The target is a CdiI immunity protein domain-containing protein from Microbacterium hydrocarbonoxydans.

Target sequence: MLRALVTWDGDPAQLTRELLSSPPFVRSGLVVLRLQDIDAAIRRFVSGRASAEDLADWAECVHTVEDIDLDDAARDLIAQALFELSTPELFGSMEDISTSLLRRISSS

Starting nanobody, numbered sequentially along the chain: EVQLVESGGGLVQAGGSLRLSCVASGITLSDKIMAWYRQPPGNERDWVATIYGDISKDADSVKGRFTVSRDNAKNTLYLQMNSLEPEDTATYYCWDWSQKIWGQGTLVTVSS

Backbone model:
Amino acid sequence: MLRALVTWDGDPAQLTRELLSSPPFVRSGLVVLRLQDIDAAIRRFVSGRASAEDLADWAECVHTVEDIDLDDAARDLIAQALFELSTPELFGSMEDISTSLLRRISSS
Amino acid sequence: EVQLVESGGGLVQAGGSLRLSCVASGITLSDKIMAWYRQPPGNERDWVATIYGDISKDADSVKGRFTVSRDNAKNTLYLQMNSLEPEDTATYYCWDWSQKIWGQGTLVTVSS
Repeated sequence: MLRALVTWDGDPAQLTRELLSSPPFVRSGLVVLRLQDIDAAIRRFVSGRASAEDLADWAECVHTVEDIDLDDAARDLIAQALFELSTPELFGSMEDISTSLLRRISSS
Repeated sequence: EVQLVESGGGLVQAGGSLRLSCVASGITLSDKIMAWYRQPPGNERDWVATIYGDISKDADSVKGRFTVSRDNAKNTLYLQMNSLEPEDTATYYCWDWSQKIWGQGTLVTVSS
């Protein structure tokens, strides 16, 4: 369930509802979100396989679940990416946000 | 170890003001995405405001009344709450987006 949400293997909103309805001790096994997961999600949008709204929803869902941890090696960039993707109205078009993030990921 | 400690809560009359503080240790706040959430009695935790660099976003329910800010020299996040209403009664938490860590909370009670 956690890994499916991180890899966008299913509907993020439904996966999140199922995860949040479970008791915390049943959700014991942490999953780590890494830069490659962010990269893959962005490329799903860039290739036309997901809408800007879909990408924003995925980012919000992923950040909402406490049991998904962020990779220590890139924790700040991952958090920045999730914030920018989930609140695009503060940063511009999803196309511009995606272009900026892909550059930042490749240079990290 | 990263810790977030909220303070400044208390009892205030409607129309009044409070400033909440969240002191961080184990991290430097200046380049972090930080947020305030609140949990009204018997309800789920609700997002209040987020700050990232010089950019901030507020929930519609507090727009124009609450201001999030930080003082990098003191490593402290603030929430200035004005024109308080009884519906603002809640335990207020600060949240570190990158560490996914909550503080212990500070209770704000707004009486009519």

All structures and binding effects described here are computed estimates that only experiment could confirm.

With the CDR3 swaps Q99I/K100S, the predicted affinity of the binder for the target falls. In the starting design, which is the first reference, Q99 only grazes target R75, while K100 hydrogen-bonds to the target backbone at H63, V65 and I68. The variant has no reliable pose. Serine is probably too short to reach those backbone groups, although the two swaps cannot be judged separately.

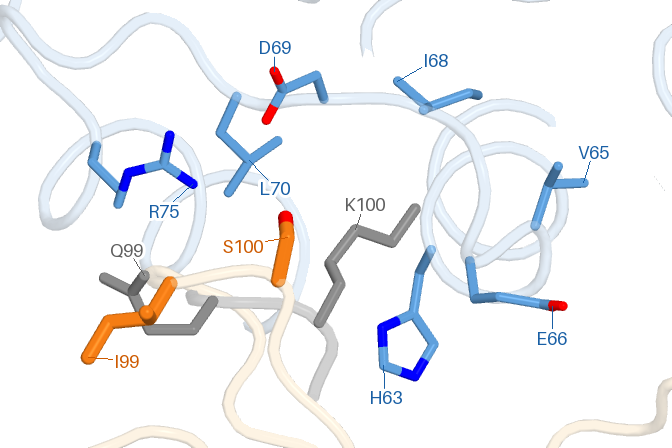
Q99I/K100S near target H63, V65, I68 and R75, with old side chains in gray, new ones in orange and target residues in blue. These views use one predicted model apiece and draw its polar contacts as dashes; the discussion ignores those that don't recur across predictions.

For the D31V/K57N/S98G variant, the computed binding affinity declines. In the reference, D31 of CDR1 lies at the edge of target Q80, and K57 of CDR2 rests on target T87 and L90 while forming a salt bridge with E89. S98 of CDR3 packs against target R75 and hydrogen-bonds to it through the backbone. The variant cannot be placed with confidence, and the loss cannot be assigned among the three loops.

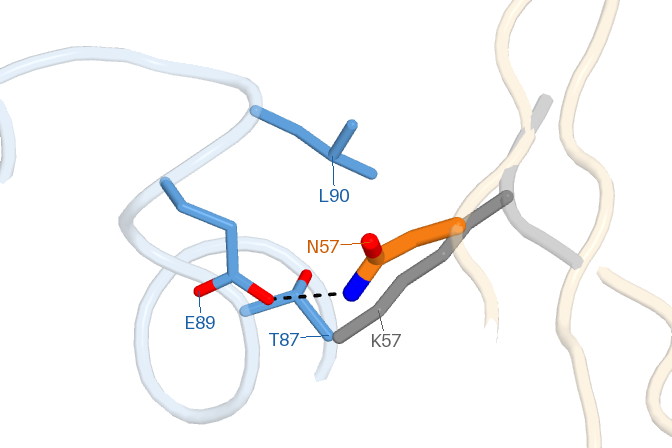
K57N beside target T87, E89 and L90.

The model suggests that I55K, in CDR2, leaves affinity for the target higher than before. Isoleucine lies against target L90 and F91. Lysine keeps only the F91 contact, and elsewhere binder S98 gains a hydrogen bond to target D76. Lysine's long aliphatic stem can cover a ring while its charged tip stays in water, but the local contacts do not readily explain the gain. This variant becomes the reference.

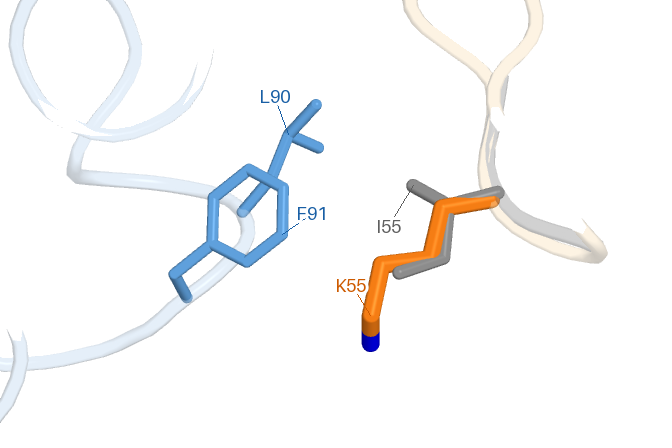
I55K next to target L90 and F91.

With Y52F/W97V, the modelled affinity drops. Y52 of CDR2 packs on target Q80, F83 and F91 and hydrogen-bonds to Q80, whereas phenylalanine loses both that bond and the F91 contact. In CDR3, W97 covers target H63, L82 and F83, but valine only brushes H63, L70 and A79. Binder K57 also trades its salt bridge with target E89 for one with E60, suggesting a shifted pose. Either swap could be responsible.

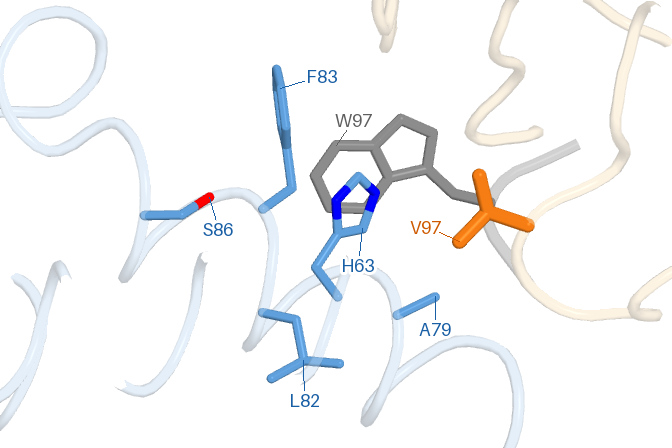
W97V among target H63, A79, L82 and F83.

For the S56I/Q99R/K100R variant, the predicted binding affinity improves. Position 56 of CDR2 stays on the fringe of target L90. R99 forms a salt bridge with target D76 that glutamine could not, though it also lies against the like-charged R75. K100 bonds to the target backbone at V65 and I68, and R100 does so at H63, E66 and I68, also packing on E66. Arginine's branched tip suits a cluster of backbone carbonyls, so the CDR3 swaps are the likelier contributors. All three swaps are carried forward.

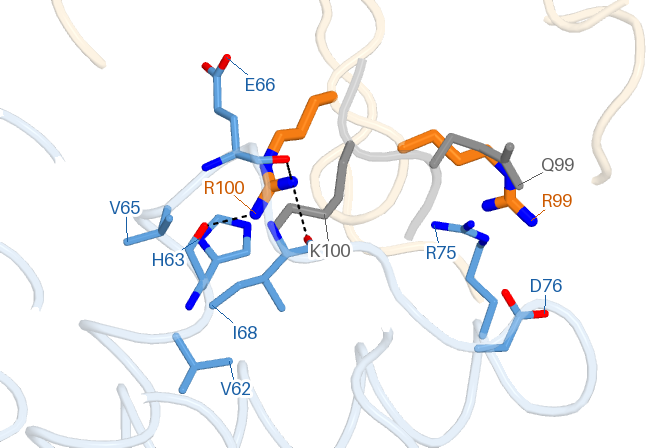
Q99R/K100R with target H63, E66, I68, R75 and D76.

The model suggests that I56F leaves affinity about where it was. Like isoleucine, phenylalanine scarcely reaches target L90, so the larger side chain appears to have little to act on. The reference keeps I56.

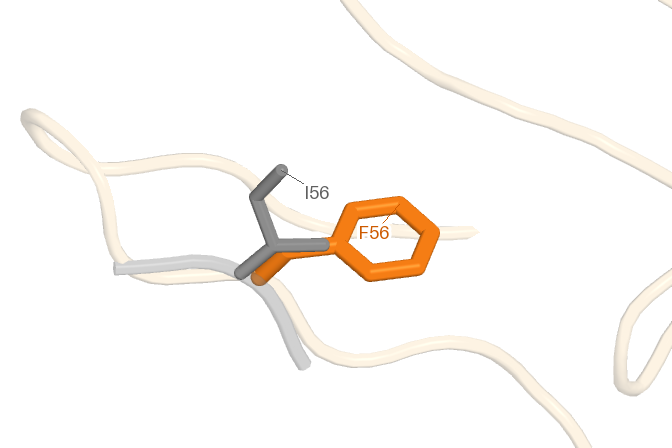
I56F, with no target residue close enough to be drawn.

With Y52R/R100K, the computed affinity falls sharply. In the reference, Y52 lies across target Q80, F83, E84 and F91 and hydrogen-bonds to E84, while R100 holds the target backbone. No trustworthy pose emerges for the variant. Since lysine has already served at position 100, suspicion falls mainly on placing a charged arginine against the two target phenylalanines.

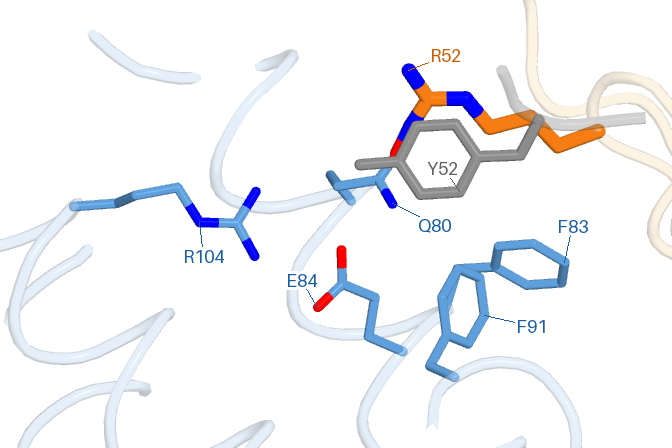
Y52R near target Q80, F83, E84 and F91.

For the I33L/W97Y variant, the modelled binding affinity declines. In CDR1, leucine meets target A79 and F83 just as isoleucine does. W97 packs on target H63, A79, L82 and F83 and makes a backbone hydrogen bond to H63, but tyrosine retains only the packing on H63. Binder Y52 also switches its hydrogen bond from target E84 to Q80. The polar-tipped ring may fit this largely nonpolar patch poorly, though leucine could share the blame.

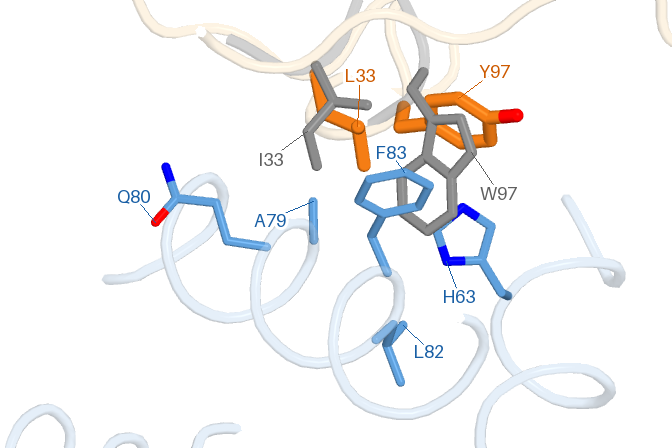
I33L/W97Y with target H63, A79, L82 and F83.

The model suggests that I33V/Y52L leaves affinity higher than before. V33 keeps target A79 and F83 and adds Q80. L52 gives up the contact and hydrogen bond with target E84 but still covers Q80, F83 and F91. Nearby, binder D31 gains a backbone hydrogen bond to target Q80, K55 reaches target L90 and K57 reaches target F83. In CDR3, R99 moves clear of target R75. The two smaller side chains plausibly let the loops settle closer, and both enter the reference.

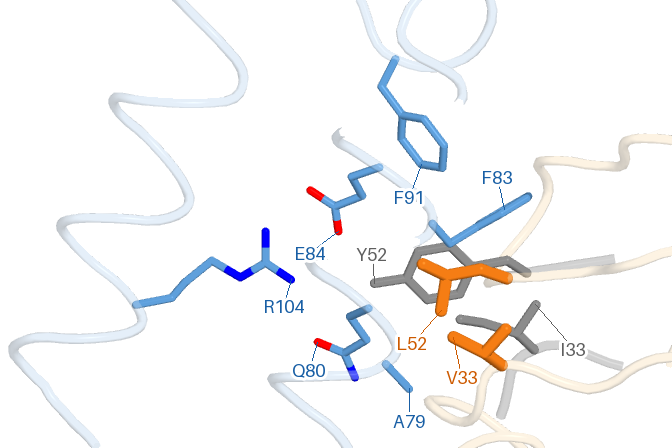
I33V/Y52L against target A79, Q80, F83, E84 and F91.

With T50S/S98V, the predicted affinity drops steeply. T50 of CDR2 packs on target F83, while S98 sits against target R75, bonds to it through the backbone and also hydrogen-bonds to D76. The variant lacks a dependable pose. Serine removes a methyl group from beside F83, and branched valine may crowd the close approach to R75, but neither effect is isolated.

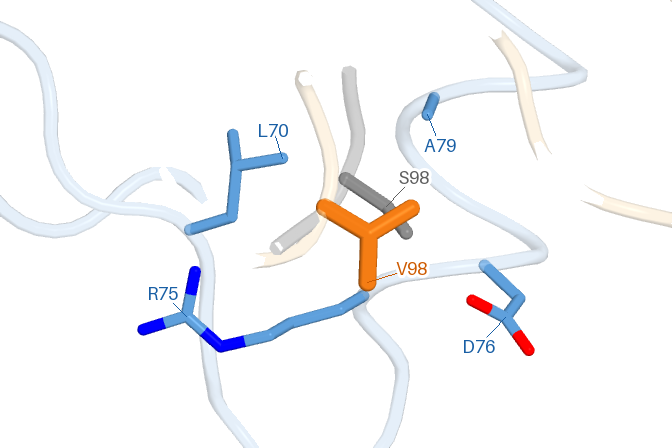
S98V near target R75, D76 and A79.

For the L52N/W97L variant, the computed binding affinity declines markedly. The reference has L52 on target Q80, F83 and F91, and W97 on target H63, L70, A79 and L82, with a hydrogen bond to H63. The model cannot place the variant reliably. Asparagine is close to leucine in size but polar, which probably suits the aromatic patch badly. The part played by L97 is unresolved.

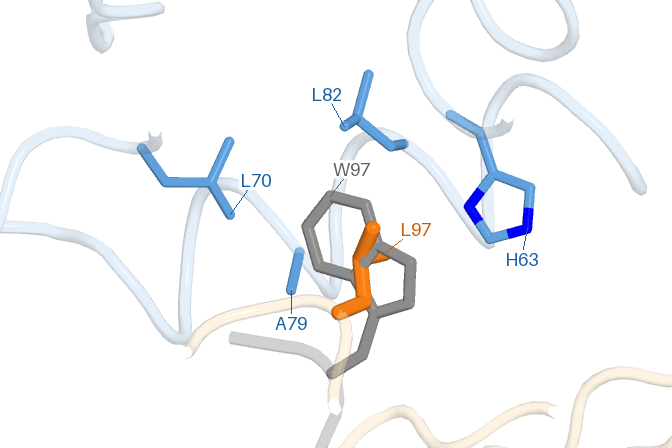
W97L among target H63, L70, A79 and L82.

The model suggests that W97V/S98A leaves affinity higher than before. Valine gives up tryptophan's hydrogen bond and broad packing, making only glancing contact with target H63, L70 and A79. Alanine loses serine's hydrogen bond to target D76 but packs against that residue and keeps both interactions with R75. Binder K32 loses its salt bridge to target D76, and the like-charged binder D31 is no longer close to it.

These contacts do not clearly account for the gain. W97V loses ground when paired with Y52F in an earlier reference, so its effect may depend on its surroundings. Both swaps are carried forward.

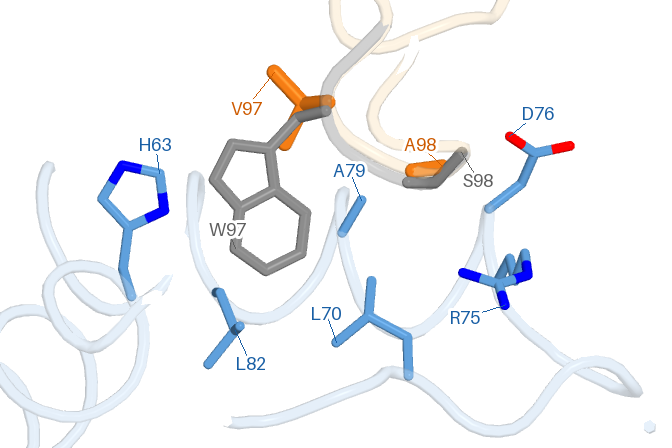
W97V/S98A with target H63, L70, R75, D76 and A79.

With L52K/A98G, the modelled affinity falls a long way, and no reliable pose remains. Lysine brings a charge to the spot where leucine covers target Q80, F83 and F91. Glycine removes the methyl group from a residue packed on target R75 and D76, and may loosen CDR3. Each swap echoes an earlier loss, although neither is tested alone.

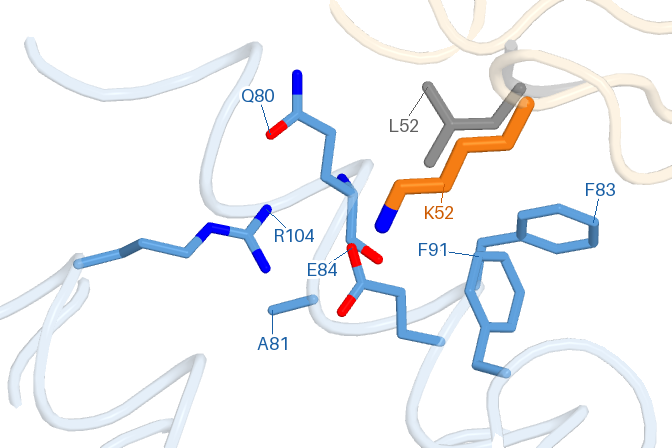
L52K overlaid on the reference pose, near target Q80, F83, E84 and F91.

For the I51L/R99E/R100Q variant, the predicted binding affinity declines. Position 51 of CDR2 is marginal to target F83 with either side chain. E99 replaces the salt bridge to target D76 with a like-charge encounter. Q100 still bonds to the target backbone, at I68 and L70 instead of E66 and I68, and adds a hydrogen bond to R75. The charge reversal is the most evident cost, even though binder K32 regains its bridge to target D76.

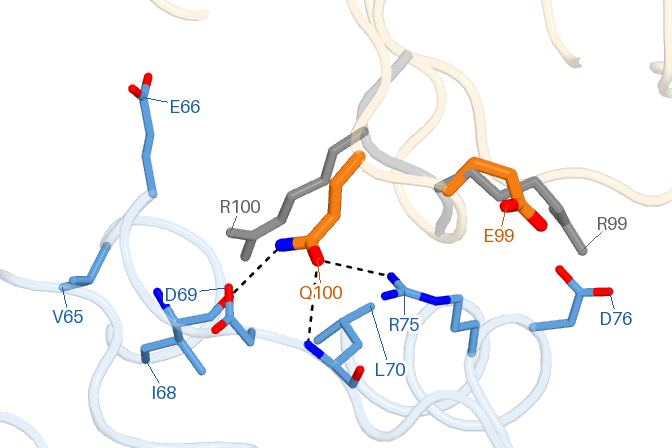
R99E/R100Q with target E66, I68, L70, R75 and D76.

The model suggests that V97E/R100P leaves affinity far lower than before. Glutamate puts a charge where valine skims target H63, L70 and A79. Proline cannot donate the hydrogen bonds that R100 makes to the target backbone at E66 and I68, and it constrains the loop. With no credible pose for the variant, both explanations remain inferences.

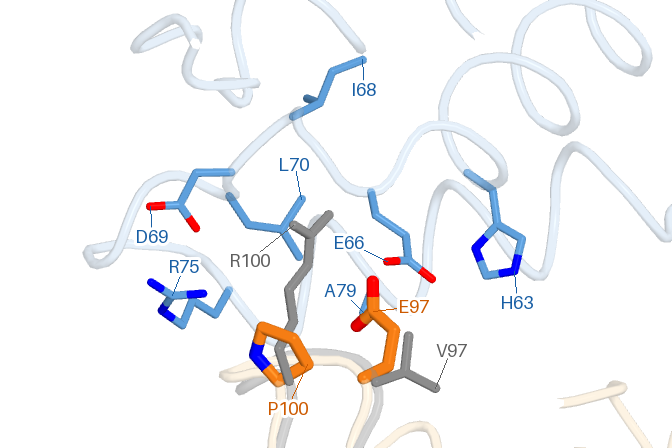
V97E/R100P overlaid on the reference pose, near target H63, E66, I68, L70 and A79.

With L52M/R99T, the computed affinity falls. Methionine keeps leucine's contacts with target Q80, F83 and F91 and adds E84, but binder D31 loses its backbone bond to Q80. Threonine gives up the salt bridge to target D76 and only grazes R75, while binder A98 loses its packing on D76. Binder K32 again pairs with target D76, which apparently does not make up for these losses.

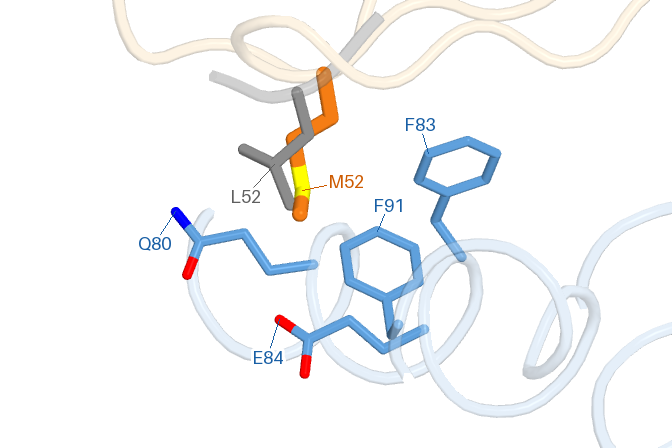
L52M beside target Q80, F83, E84 and F91.

For the L52K/K55G/R99K variant, the modelled binding affinity declines severely, and the pose is uncertain. Position 52 again carries a charge in place of leucine. Glycine removes the K55 side chain, which in this reference packs on target L90 and F91 and hydrogen-bonds to the L90 backbone. K99 preserves the positive charge that pairs with target D76, so the CDR2 swaps are the more plausible causes.

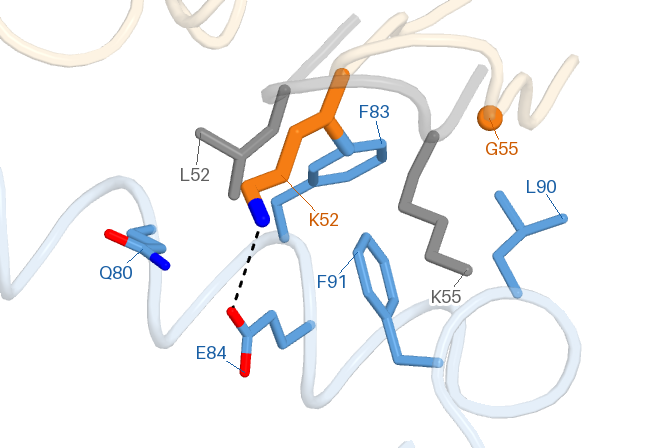
L52K/K55G near target Q80, F83, L90 and F91.

The model suggests that K55T/K57N leaves affinity essentially unchanged. Threonine loses the bond to the target's L90 backbone but still packs on L90 and F91. Asparagine loses the salt bridge to target E89, stays on F83 and exchanges T87 for L90. Binder K32 regains its bridge to target D76. Neither lysine's charge seems essential in this setting, provided the packing persists. The reference stays as it is.

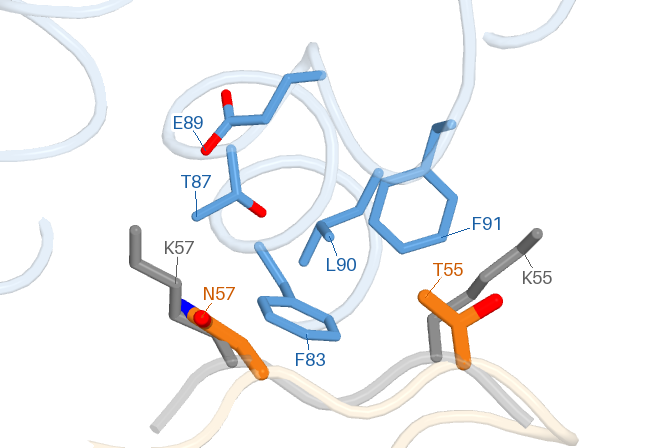
K55T/K57N with target F83, T87, E89, L90 and F91.

With L52F/I56D, the predicted affinity falls. Phenylalanine meets the same target residues as leucine, Q80, F83 and F91, and aspartate remains at the margin of target L90. The visible loss is the backbone hydrogen bond from binder D31 to target Q80, which also disappears in the variant carrying M52. A larger residue at 52 may hold CDR1 away, although a cost from the new negative charge cannot be excluded.

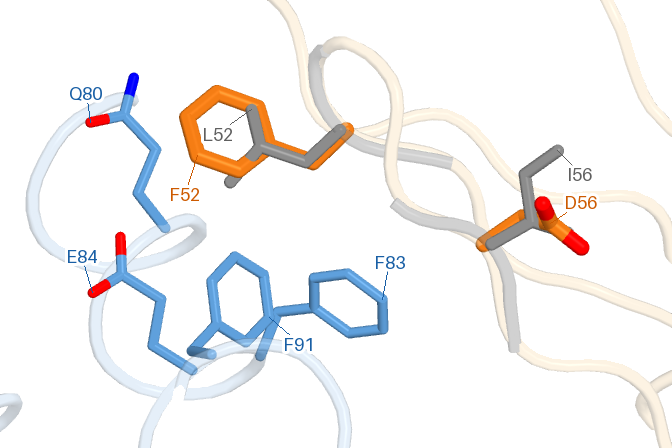
L52F/I56D near target Q80, F83, E84 and F91.

The best design overall is the reference established by W97V/S98A. It carries I33V/Y52L/I55K/S56I/W97V/S98A/Q99R/K100R, has a confidently modelled interface, and is predicted to bind far better than the starting nanobody.

Final sequence: EVQLVESGGGLVQAGGSLRLSCVASGITLSDKVMAWYRQPPGNERDWVATILGDKIKDADSVKGRFTVSRDNAKNTLYLQMNSLEPEDTATYYCWDVARRIWGQGTLVTVSS

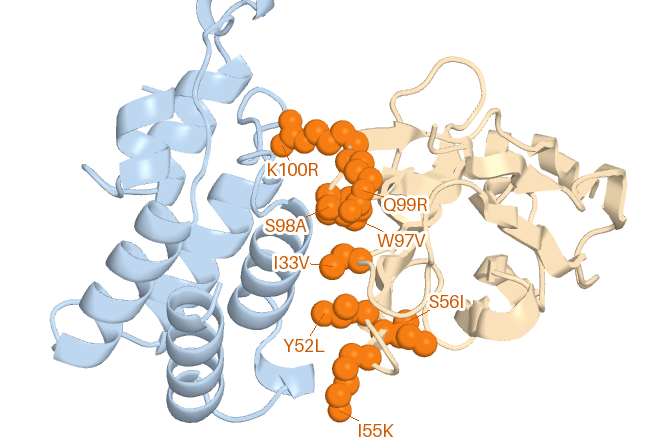
The final complex, with the target in pale blue, the binder in pale orange and the side chains that differ from the start as orange spheres.

On the target surface formed by A79, Q80, F83, L90 and F91, the predictions favor compact, close packing. Binder V33, T50 and L52 supply it, with the D31 backbone bonding to target Q80. Leucine is the preferred residue at 52, where every variant bringing in a charge or an amide fares much worse, and those bringing in methionine or phenylalanine also lose ground. Binder positions 55 and 57 need side chains that can lie along target F91, L90 or F83, and lysine serves at both, though threonine and asparagine do about as well together. Position 56 contributes little direct contact.

In CDR3, the predictions favor valine at 97 paired with alanine at 98, whose backbone bonds to target R75. Arginine suits 99, opposite target D76, on which binder K32 also rests. Position 100 calls for a long hydrogen-bond donor, preferably arginine, to reach the target backbone at E66 and I68. The swaps to avoid are glycine or valine at 98, acidic residues at 97 or 99, and serine or proline at 100, with the caution that each is seen only in combination with other changes.